Antibody Fv mutations against a PilZ domain-containing protein

Target, a PilZ domain-containing protein from Betaproteobacteria: MVNYNKDIPAKMMALQLKDPTLLYNCYMPFLEHGGLFVPTEDVFSLGEDILLAVEIADYPKRFLPTKVVWINPARTSAHRPKGVGLAFSEHESCLQAKTLIEGELGPKLRSDRVTFTL

Starting Fv, numbered sequentially along each chain: VH: QVQLQQSGPRLVRPSQTLSLTCAISGDLSEDDVYIWSWIRQSPSRGLEWLGRTYFEDYPQNDYAVSVKSRITVNPDTSRNQFTLQLNSVTPEDTALYYCARIHFSESENGNLVFDYWGQGTLVTVSS VL: QSALTQPASVSGSPGQSITISCTGTSSDVGRYRNVNWYQQHPDKAPKVLLYEVSKRASGVSSRFSGSKSGNTASLTISGLQAEDQADYHCSSVRENFLIVFGGGTKLTVL

Predicted complex (target, then binder):
Amino acid sequence: MVNYNKDIPAKMMALQLKDPTLLYNCYMPFLEHGGLFVPTEDVFSLGEDILLAVEIADYPKRFLPTKVVWINPARTSAHRPKGVGLAFSEHESCLQAKTLIEGELGPKLRSDRVTFTL
Amino acid sequence: QVQLQQSGPRLVRPSQTLSLTCAISGDLSEDDVYIWSWIRQSPSRGLEWLGRTYFEDYPQNDYAVSVKSRITVNPDTSRNQFTLQLNSVTPEDTALYYCARIHFSESENGNLVFDYWGQGTLVTVSS
Amino acid sequence: QSALTQPASVSGSPGQSITISCTGTSSDVGRYRNVNWYQQHPDKAPKVLLYEVSKRASGVSSRFSGSKSGNTASLTISGLQAEDQADYHCSSVRENFLIVFGGGTKLTVL
């Protein structure tokens, strides 16, 4: 019998996205509220809550309540690192981060070049 | 080595605003993440987390539900300090007030652990 | 939101083991691994002992251990010593990483 009453670790992670190429590769625009892929060797489960400290370009750090929605369990190429995809929530900080990221990416939002996730 | 030095008045009248300052000194790594909180302690309620600032020039703060309507935490990055303002105080706000820090290395995952605390400021709210 | 529940006081003799409980809800202690324990000696600020339920902070004796079952976390102090006489506080997190403390426990070493 499967039980969903599993402990959810509330961890904090950091991600610096000053490099525009890294920002492009980490951004997940296809999620309902946006999201970020975080390269990491740490092990996670789907549904874990993460407080993400992110530095986007030269803007002040933002602290984002996120949730693990995707896991890349092993590096498959130099372009596809191990890590986790974090979905943004409806929290005001996430709404602001989405706006900042999409503003920084500009036309790149419409690019079909591969990212770390798709 | 980090130090947190608190200052502010020790007596506040009911209905007034309680204001406290926490000055940050010592070396902080720009590669690390820091979160700065106010916590108070009373014999009847023990420790009580009030709220936090992420110490950025852009305001992003979180507050405990119990005080959210009355509290403001303001970072002042130019003076390397942050303040607590608690409006409309009553005698129930009498407590020992601490500022405290959460810290983690950017290369490691962090926890919400208060690893450094100020010296504490006893604030009495009375007529 | 109510504080986490701790016993007001606990006592023990040198050399004994004692356990301090911290009971929350399925929305905090029962949901998140962010359960911390702090030790506070008289007239001093709290100092972290354990984090993430059972991990010891740097320099903390292995006599301090932690565990969690359901909505209750526990701090166990083995080989009780006079210097362990202090207040002990637990904390957890709630939705949006808001922090909640327990009411505190005074440990007396007889």

All structures and binding effects described here are computed, not measured.

1. The mutation under study is light-chain tyrosine 32 to methionine: predicted binding holds. In CDR-L1, Tyr32 lies against target Ile8 and Asp49 and hydrogen-bonds to the latter, whereas methionine finds no lasting partner. Two neighbouring hydrogen bonds to the target backbone also disappear, so the contacts do not explain the tolerance. The starting design remains the baseline.

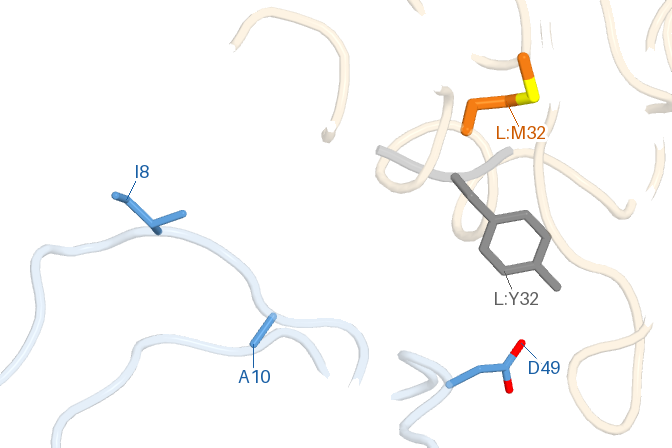
Light-chain tyrosine 32 (gray) to methionine (orange), with target Ile8, Ala10 and Asp49 in blue. Here and below, any dashes link polar atoms that lie close in one sampled model; only those that persist from model to model count as bonds in the text.

2. If we introduce heavy-chain tyrosine 54 to arginine, heavy-chain phenylalanine 104 to asparagine and light-chain phenylalanine 97 to tryptophan, we see much looser predicted binding. In the baseline, these rings meet target Phe63, target Met12 and Met13, and a patch around target Leu51, respectively. The mutant cannot be placed reliably and is dropped. Disrupted nonpolar packing is a plausible cause, but no single mutation can be blamed.

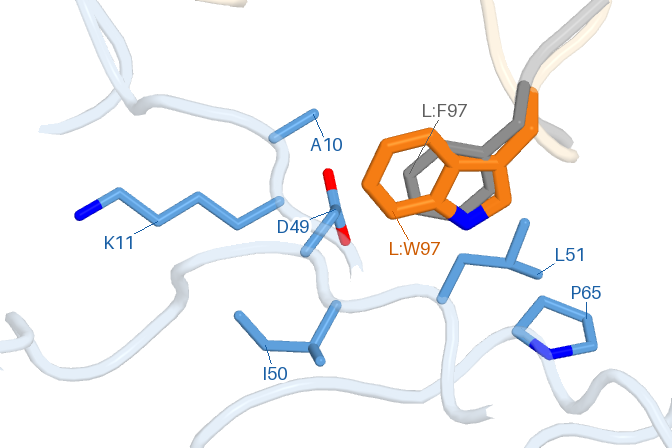
Light-chain phenylalanine 97 to tryptophan, with target Ala10, Ile50, Leu51 and Pro65.

3. Changing heavy-chain tyrosine 58 to proline seems to help predicted binding greatly. The CDR-H2 tyrosine rests on target Pro60 and Arg62 and hydrogen-bonds to target Gln96. Proline keeps the Pro60 contact and exchanges the others for a backbone hydrogen bond to Arg62. Its ring restricts the main chain and may hold the carbonyl ready to accept that bond. This mutant becomes the baseline.

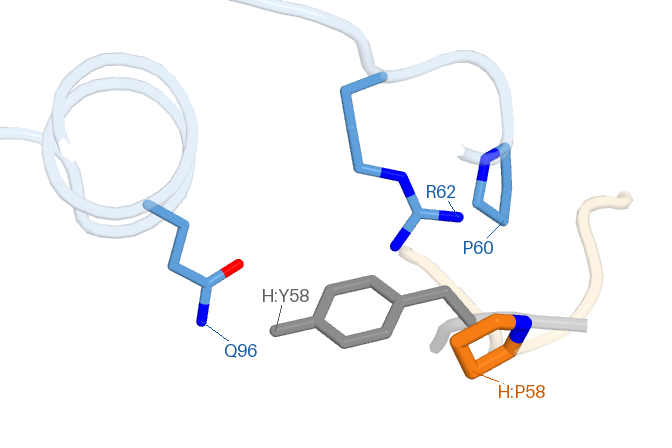
Heavy-chain tyrosine 58 to proline, with target Pro60, Arg62 and Gln96.

4. For heavy-chain valine 33 to isoleucine, the prediction is that binding improves. Both side chains reach from CDR-H1 to target Phe63, so no new partner accounts for the gain. The extra carbon may simply fit more closely against the aromatic ring. Isoleucine is carried forward.

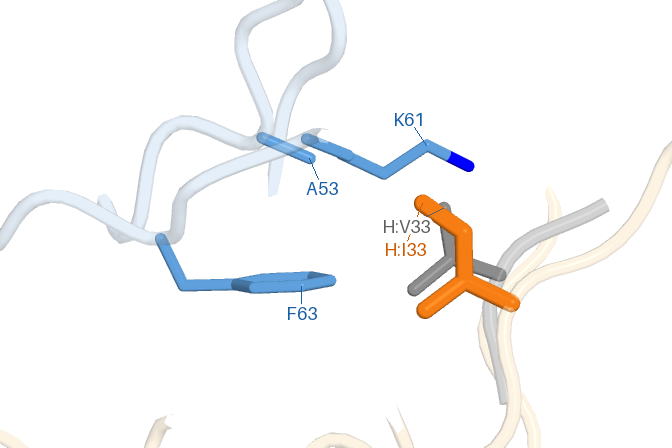
Heavy-chain valine 33 to isoleucine, with target Ala53, Lys61 and Phe63.

5. If we mutate light-chain phenylalanine 97 to valine, modelled binding becomes far looser. The CDR-L3 ring spans target Ala10, Asp49, Ile50, Leu51 and Pro65, while valine reaches only Leu51. Nonpolar character apparently falls short without the size to cover this patch, and the baseline keeps phenylalanine.

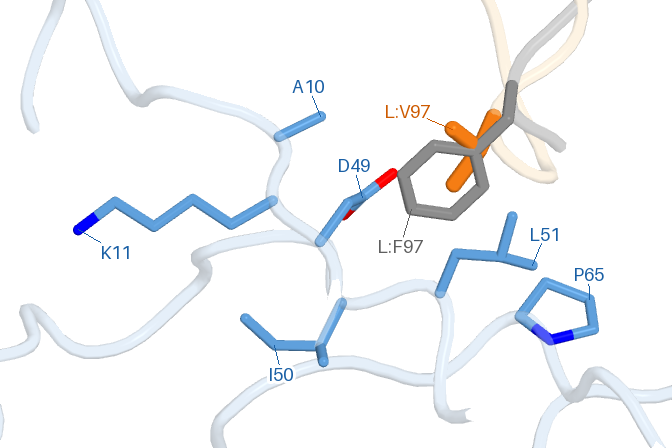
Light-chain phenylalanine 97 to valine, with target Ala10, Asp49, Ile50, Leu51 and Pro65.

6. Changing heavy-chain glutamine 60 to valine appears to hurt predicted binding badly. This CDR-H2 glutamine both leans on target Phe63 and hydrogen-bonds to its backbone. Valine is shorter and has no polar group to offer the target strand, which may be why the mutant has no dependable binding pose. Glutamine stays.

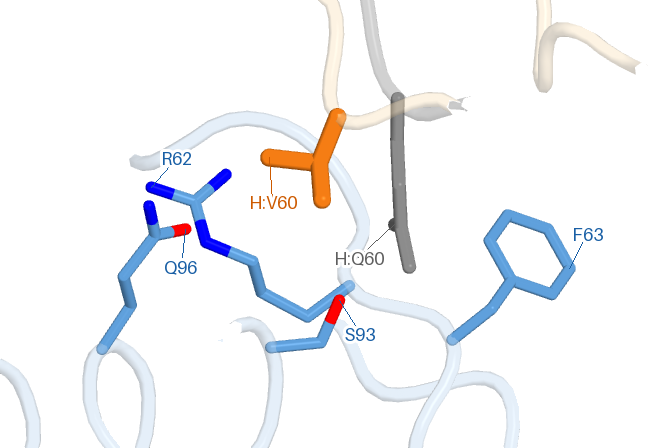
Heavy-chain glutamine 60 to valine, with target Arg62, Phe63 and Ser93.

7. Here the mutation is light-chain tyrosine 32 to glutamate: computed binding holds. Tyrosine's contacts with target Ala10 and Asp49 give way as the Fv shifts. Glutamate hydrogen-bonds to target Ser45 and makes a backbone hydrogen bond with target Lys11, but sits near the like charge of target Glu48. Nearby CDR-L1 hydrogen bonds are lost while the heavy chain gains contacts, perhaps in compensation. The baseline is unchanged.

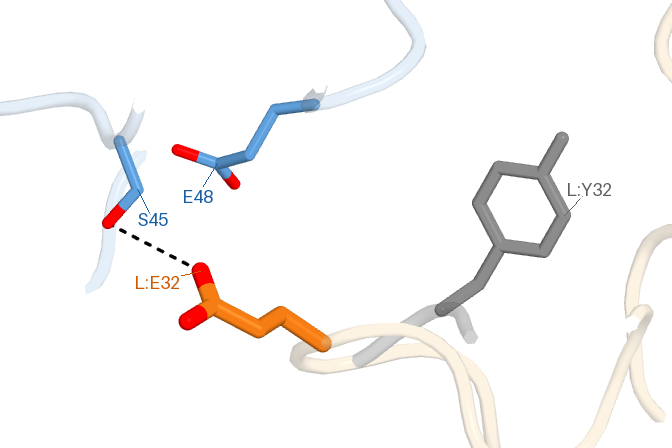
Light-chain tyrosine 32 to glutamate, with target Ser45 and Glu48 and the old binder laid onto the new pose.

8. If we combine heavy-chain aspartate 57 to tyrosine, heavy-chain proline 59 to methionine and light-chain tyrosine 32 to glutamate, we see far looser predicted binding. No trustworthy pose emerges, and the mutant is set aside. Because the light-chain mutation is tolerated alone, suspicion falls on the CDR-H2 pair. Both original residues only graze the target near Arg62, so their role may be to shape the loop.

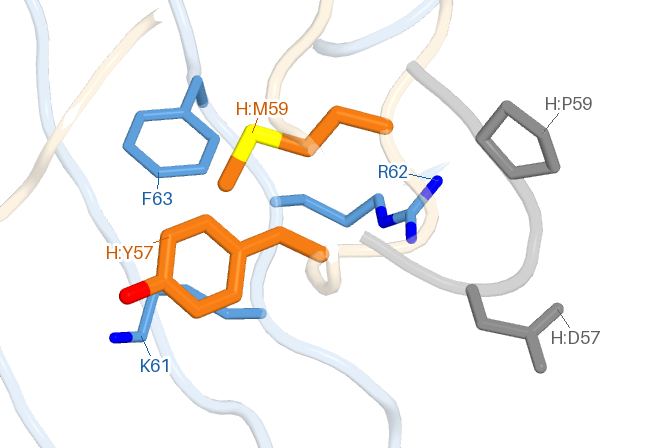
Heavy-chain proline 59 to methionine and aspartate 57 to tyrosine, laid onto the baseline pose beside target Lys61, Arg62 and Phe63.

9. Changing heavy-chain glutamine 60 to tryptophan seems to hurt modelled binding severely. As with valine, the mutant's placement is uncertain, and it is not kept. Since neither a small branched side chain nor a large ring serves, the likely requirement is glutamine's slender reach and its amide bonding to the backbone of target Phe63.

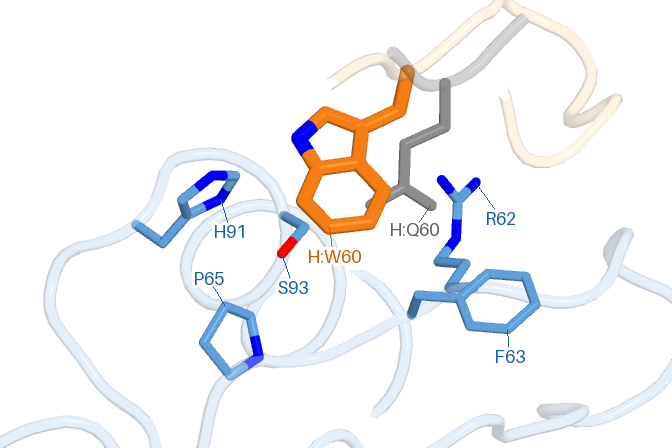
Heavy-chain glutamine 60 to tryptophan, with target Phe63, Pro65, His91 and Ser93.

10. With light-chain asparagine 96 to tyrosine, predicted binding improves. The CDR-L3 asparagine touches only target His91, whereas tyrosine also covers target Pro65. A larger, less polar side chain probably bridges these two rings more effectively. The mutation joins the baseline.

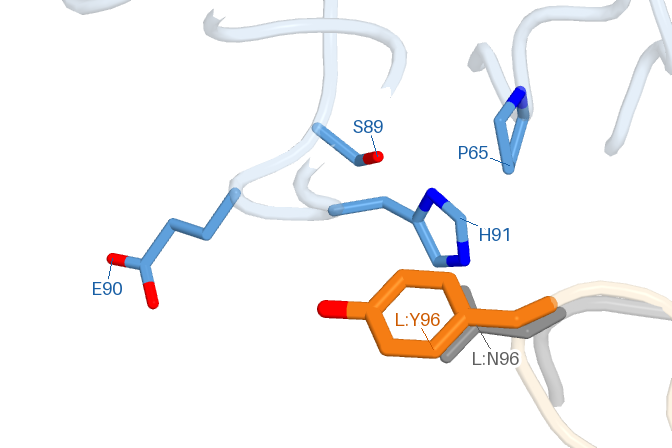
Light-chain asparagine 96 to tyrosine, with target Pro65, Ser89, Glu90 and His91.

11. If we introduce heavy-chain proline 58 to lysine, much looser binding is predicted. Lysine still touches target Pro60, but the backbone hydrogen bond to target Arg62 is gone, and heavy-chain Glu56 no longer rests against target Lys61. A more flexible loop could account for both losses. Proline is retained.

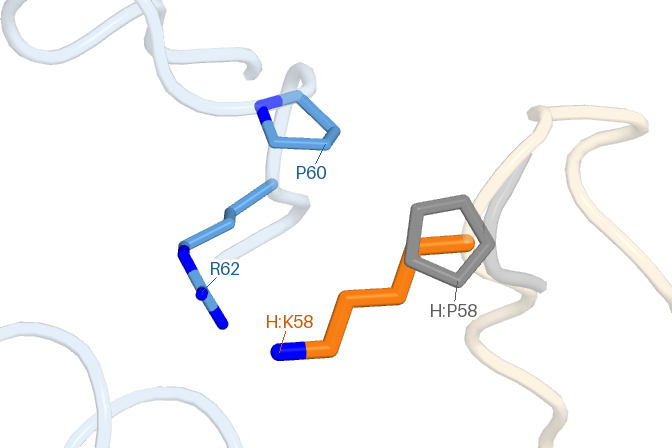
Heavy-chain proline 58 to lysine, with target Pro60 and Arg62.

12. Changing heavy-chain proline 58 to phenylalanine appears to hurt computed binding greatly. The ring lies against target Pro60 and Arg62, yet the backbone hydrogen bond is again missing. Added side-chain contact seems a poor substitute for main-chain geometry, and the baseline stands.

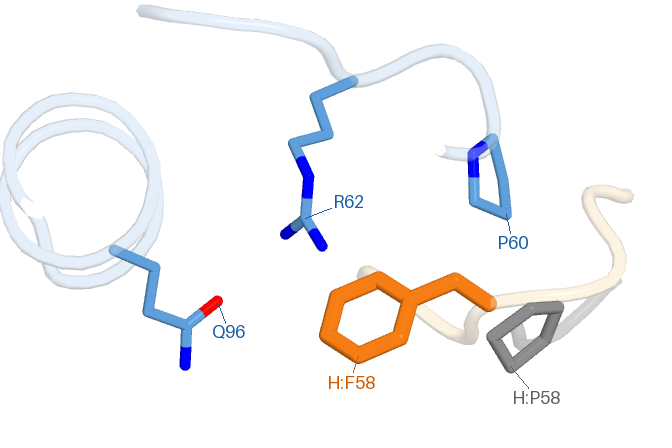
Heavy-chain proline 58 to phenylalanine, with target Pro60, Arg62 and Gln96.

13. The case here is heavy-chain proline 58 to tyrosine: predicted binding worsens sharply. The restored starting residue covers target Pro60 and Arg62 and hydrogen-bonds to target Arg62 and Gln96, while heavy-chain Gln60 gains contact with target Ser93. Despite this richer appearance, the mutant lacks proline's rigidity and backbone bond, as the lysine and phenylalanine mutants do, which suggests a common cause. Proline stays.

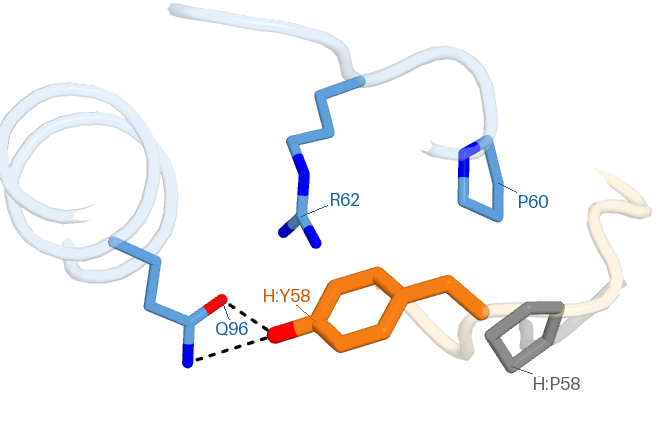
Heavy-chain proline 58 to tyrosine, with target Pro60, Arg62 and Gln96.

14. If we introduce the heavy-chain mutations glutamate 106 to lysine, asparagine 109 to serine and leucine 112 to phenylalanine, we see tighter predicted binding. The original CDR-H3 residues at most brush the target. Now Lys106 lies on target Ala14 and forms a salt bridge with target Glu55, although the like charge of target Lys61 is close. Ser109 meets target Lys11 and makes a backbone hydrogen bond to target Asp42, and Phe112 spreads over target Ala10, Lys11, Met12 and Leu51. Elsewhere, heavy-chain Glu56 gains a salt bridge and hydrogen bond with target Lys61, and heavy-chain Gly110 pairs its backbone with target Met12, while light-chain Arg31 loses its backbone bond to target Ile8. The credit cannot be divided among the mutations, and all three enter the baseline.

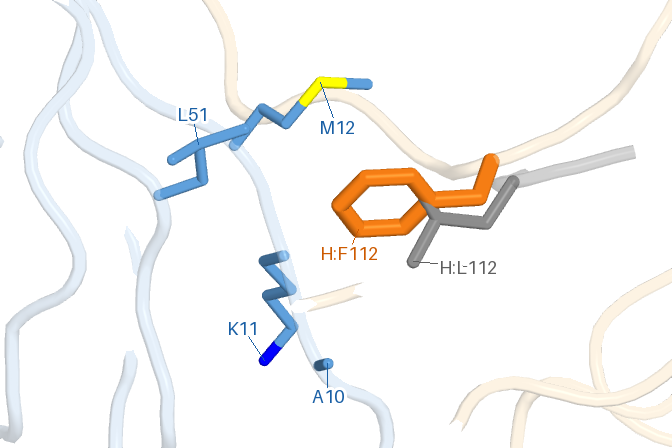
Heavy-chain leucine 112 to phenylalanine, with target Ala10, Lys11, Met12 and Leu51.

15. Changing tyrosine 54 to phenylalanine, phenylalanine 104 to tryptophan and glycine 110 to arginine, all in the heavy chain, seems to do little to predicted binding. Phe54 keeps tyrosine's contacts with target Leu51 and Phe63, and Trp104 extends from target Met12 and Met13 to Ala14. Arg110, however, loses glycine's backbone bond to target Met12. Surrounding contacts also rearrange, and the salt bridge to target Lys61 breaks. Gains and losses may cancel, and none of these mutations is kept.

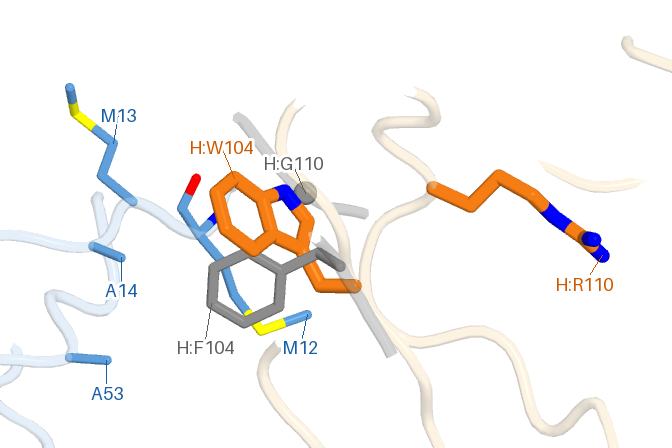
Heavy-chain phenylalanine 104 to tryptophan and glycine 110 to arginine, with target Met12, Met13, Ala14 and Ala53.

16. For light-chain tyrosine 96 to leucine, modelled binding holds. Leucine touches target Pro65 and His91 just as tyrosine does, and heavy-chain Ser109 gains a hydrogen bond to target Asp42. Nonpolar bulk therefore seems to matter more here than an aromatic ring or hydroxyl. The baseline keeps tyrosine.

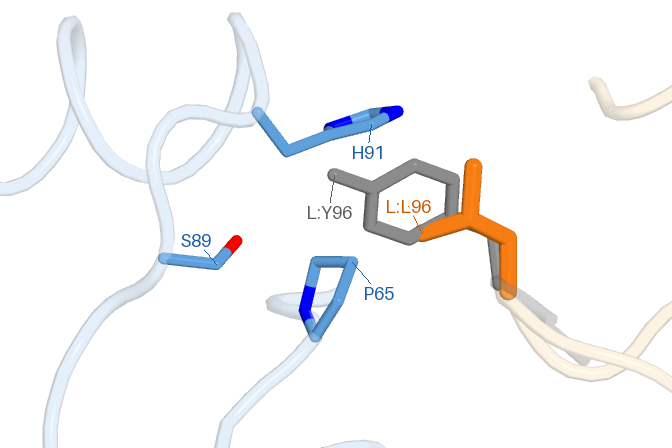
Light-chain tyrosine 96 to leucine, with target Pro65, Ser89 and His91.

The best design overall is: VH: QVQLQQSGPRLVRPSQTLSLTCAISGDLSEDDIYIWSWIRQSPSRGLEWLGRTYFEDPPQNDYAVSVKSRITVNPDTSRNQFTLQLNSVTPEDTALYYCARIHFSKSESGNFVFDYWGQGTLVTVSS VL: QSALTQPASVSGSPGQSITISCTGTSSDVGRYRNVNWYQQHPDKAPKVLLYEVSKRASGVSSRFSGSKSGNTASLTISGLQAEDQADYHCSSVREYFLIVFGGGTKLTVL

It carries heavy-chain Ile33, Pro58, Lys106, Ser109 and Phe112, together with light-chain Tyr96. Its interface is modelled with confidence, and it is predicted to bind far better than the starting Fv.

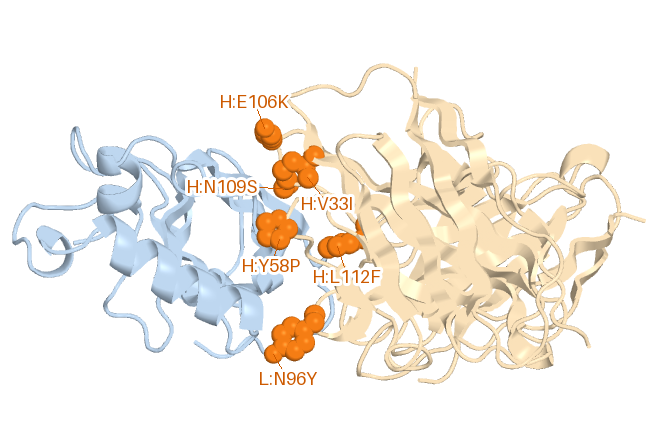
The whole final complex, with the target pale blue, the binder pale orange and side chains that differ from the start as orange spheres.

Along target Pro60 to Phe63, the predictions favor a precisely shaped CDR-H2, with proline at heavy-chain 58 and glutamine at heavy-chain 60, each making a hydrogen bond that involves backbone. Isoleucine at heavy-chain 33 and an aromatic ring at heavy-chain 54 cover target Phe63. Across target Leu51, Pro65 and His91, the preference is for phenylalanine at light-chain 97 and tyrosine or leucine at light-chain 96. Around the target's Met12 strand, the favored CDR-H3 has an aromatic residue at heavy-chain 104, with Lys106, Ser109 and Phe112 supported as a set. Light-chain 32 is more permissive, accepting methionine or glutamate.

The predictions argue against replacing heavy-chain Pro58 or Gln60 and against shrinking light-chain Phe97. On the weaker evidence of combined mutations, they also discourage disturbing heavy-chain Asp57 and Pro59, or exchanging the rings at heavy-chain 54 and 104 for polar side chains while enlarging light-chain 97.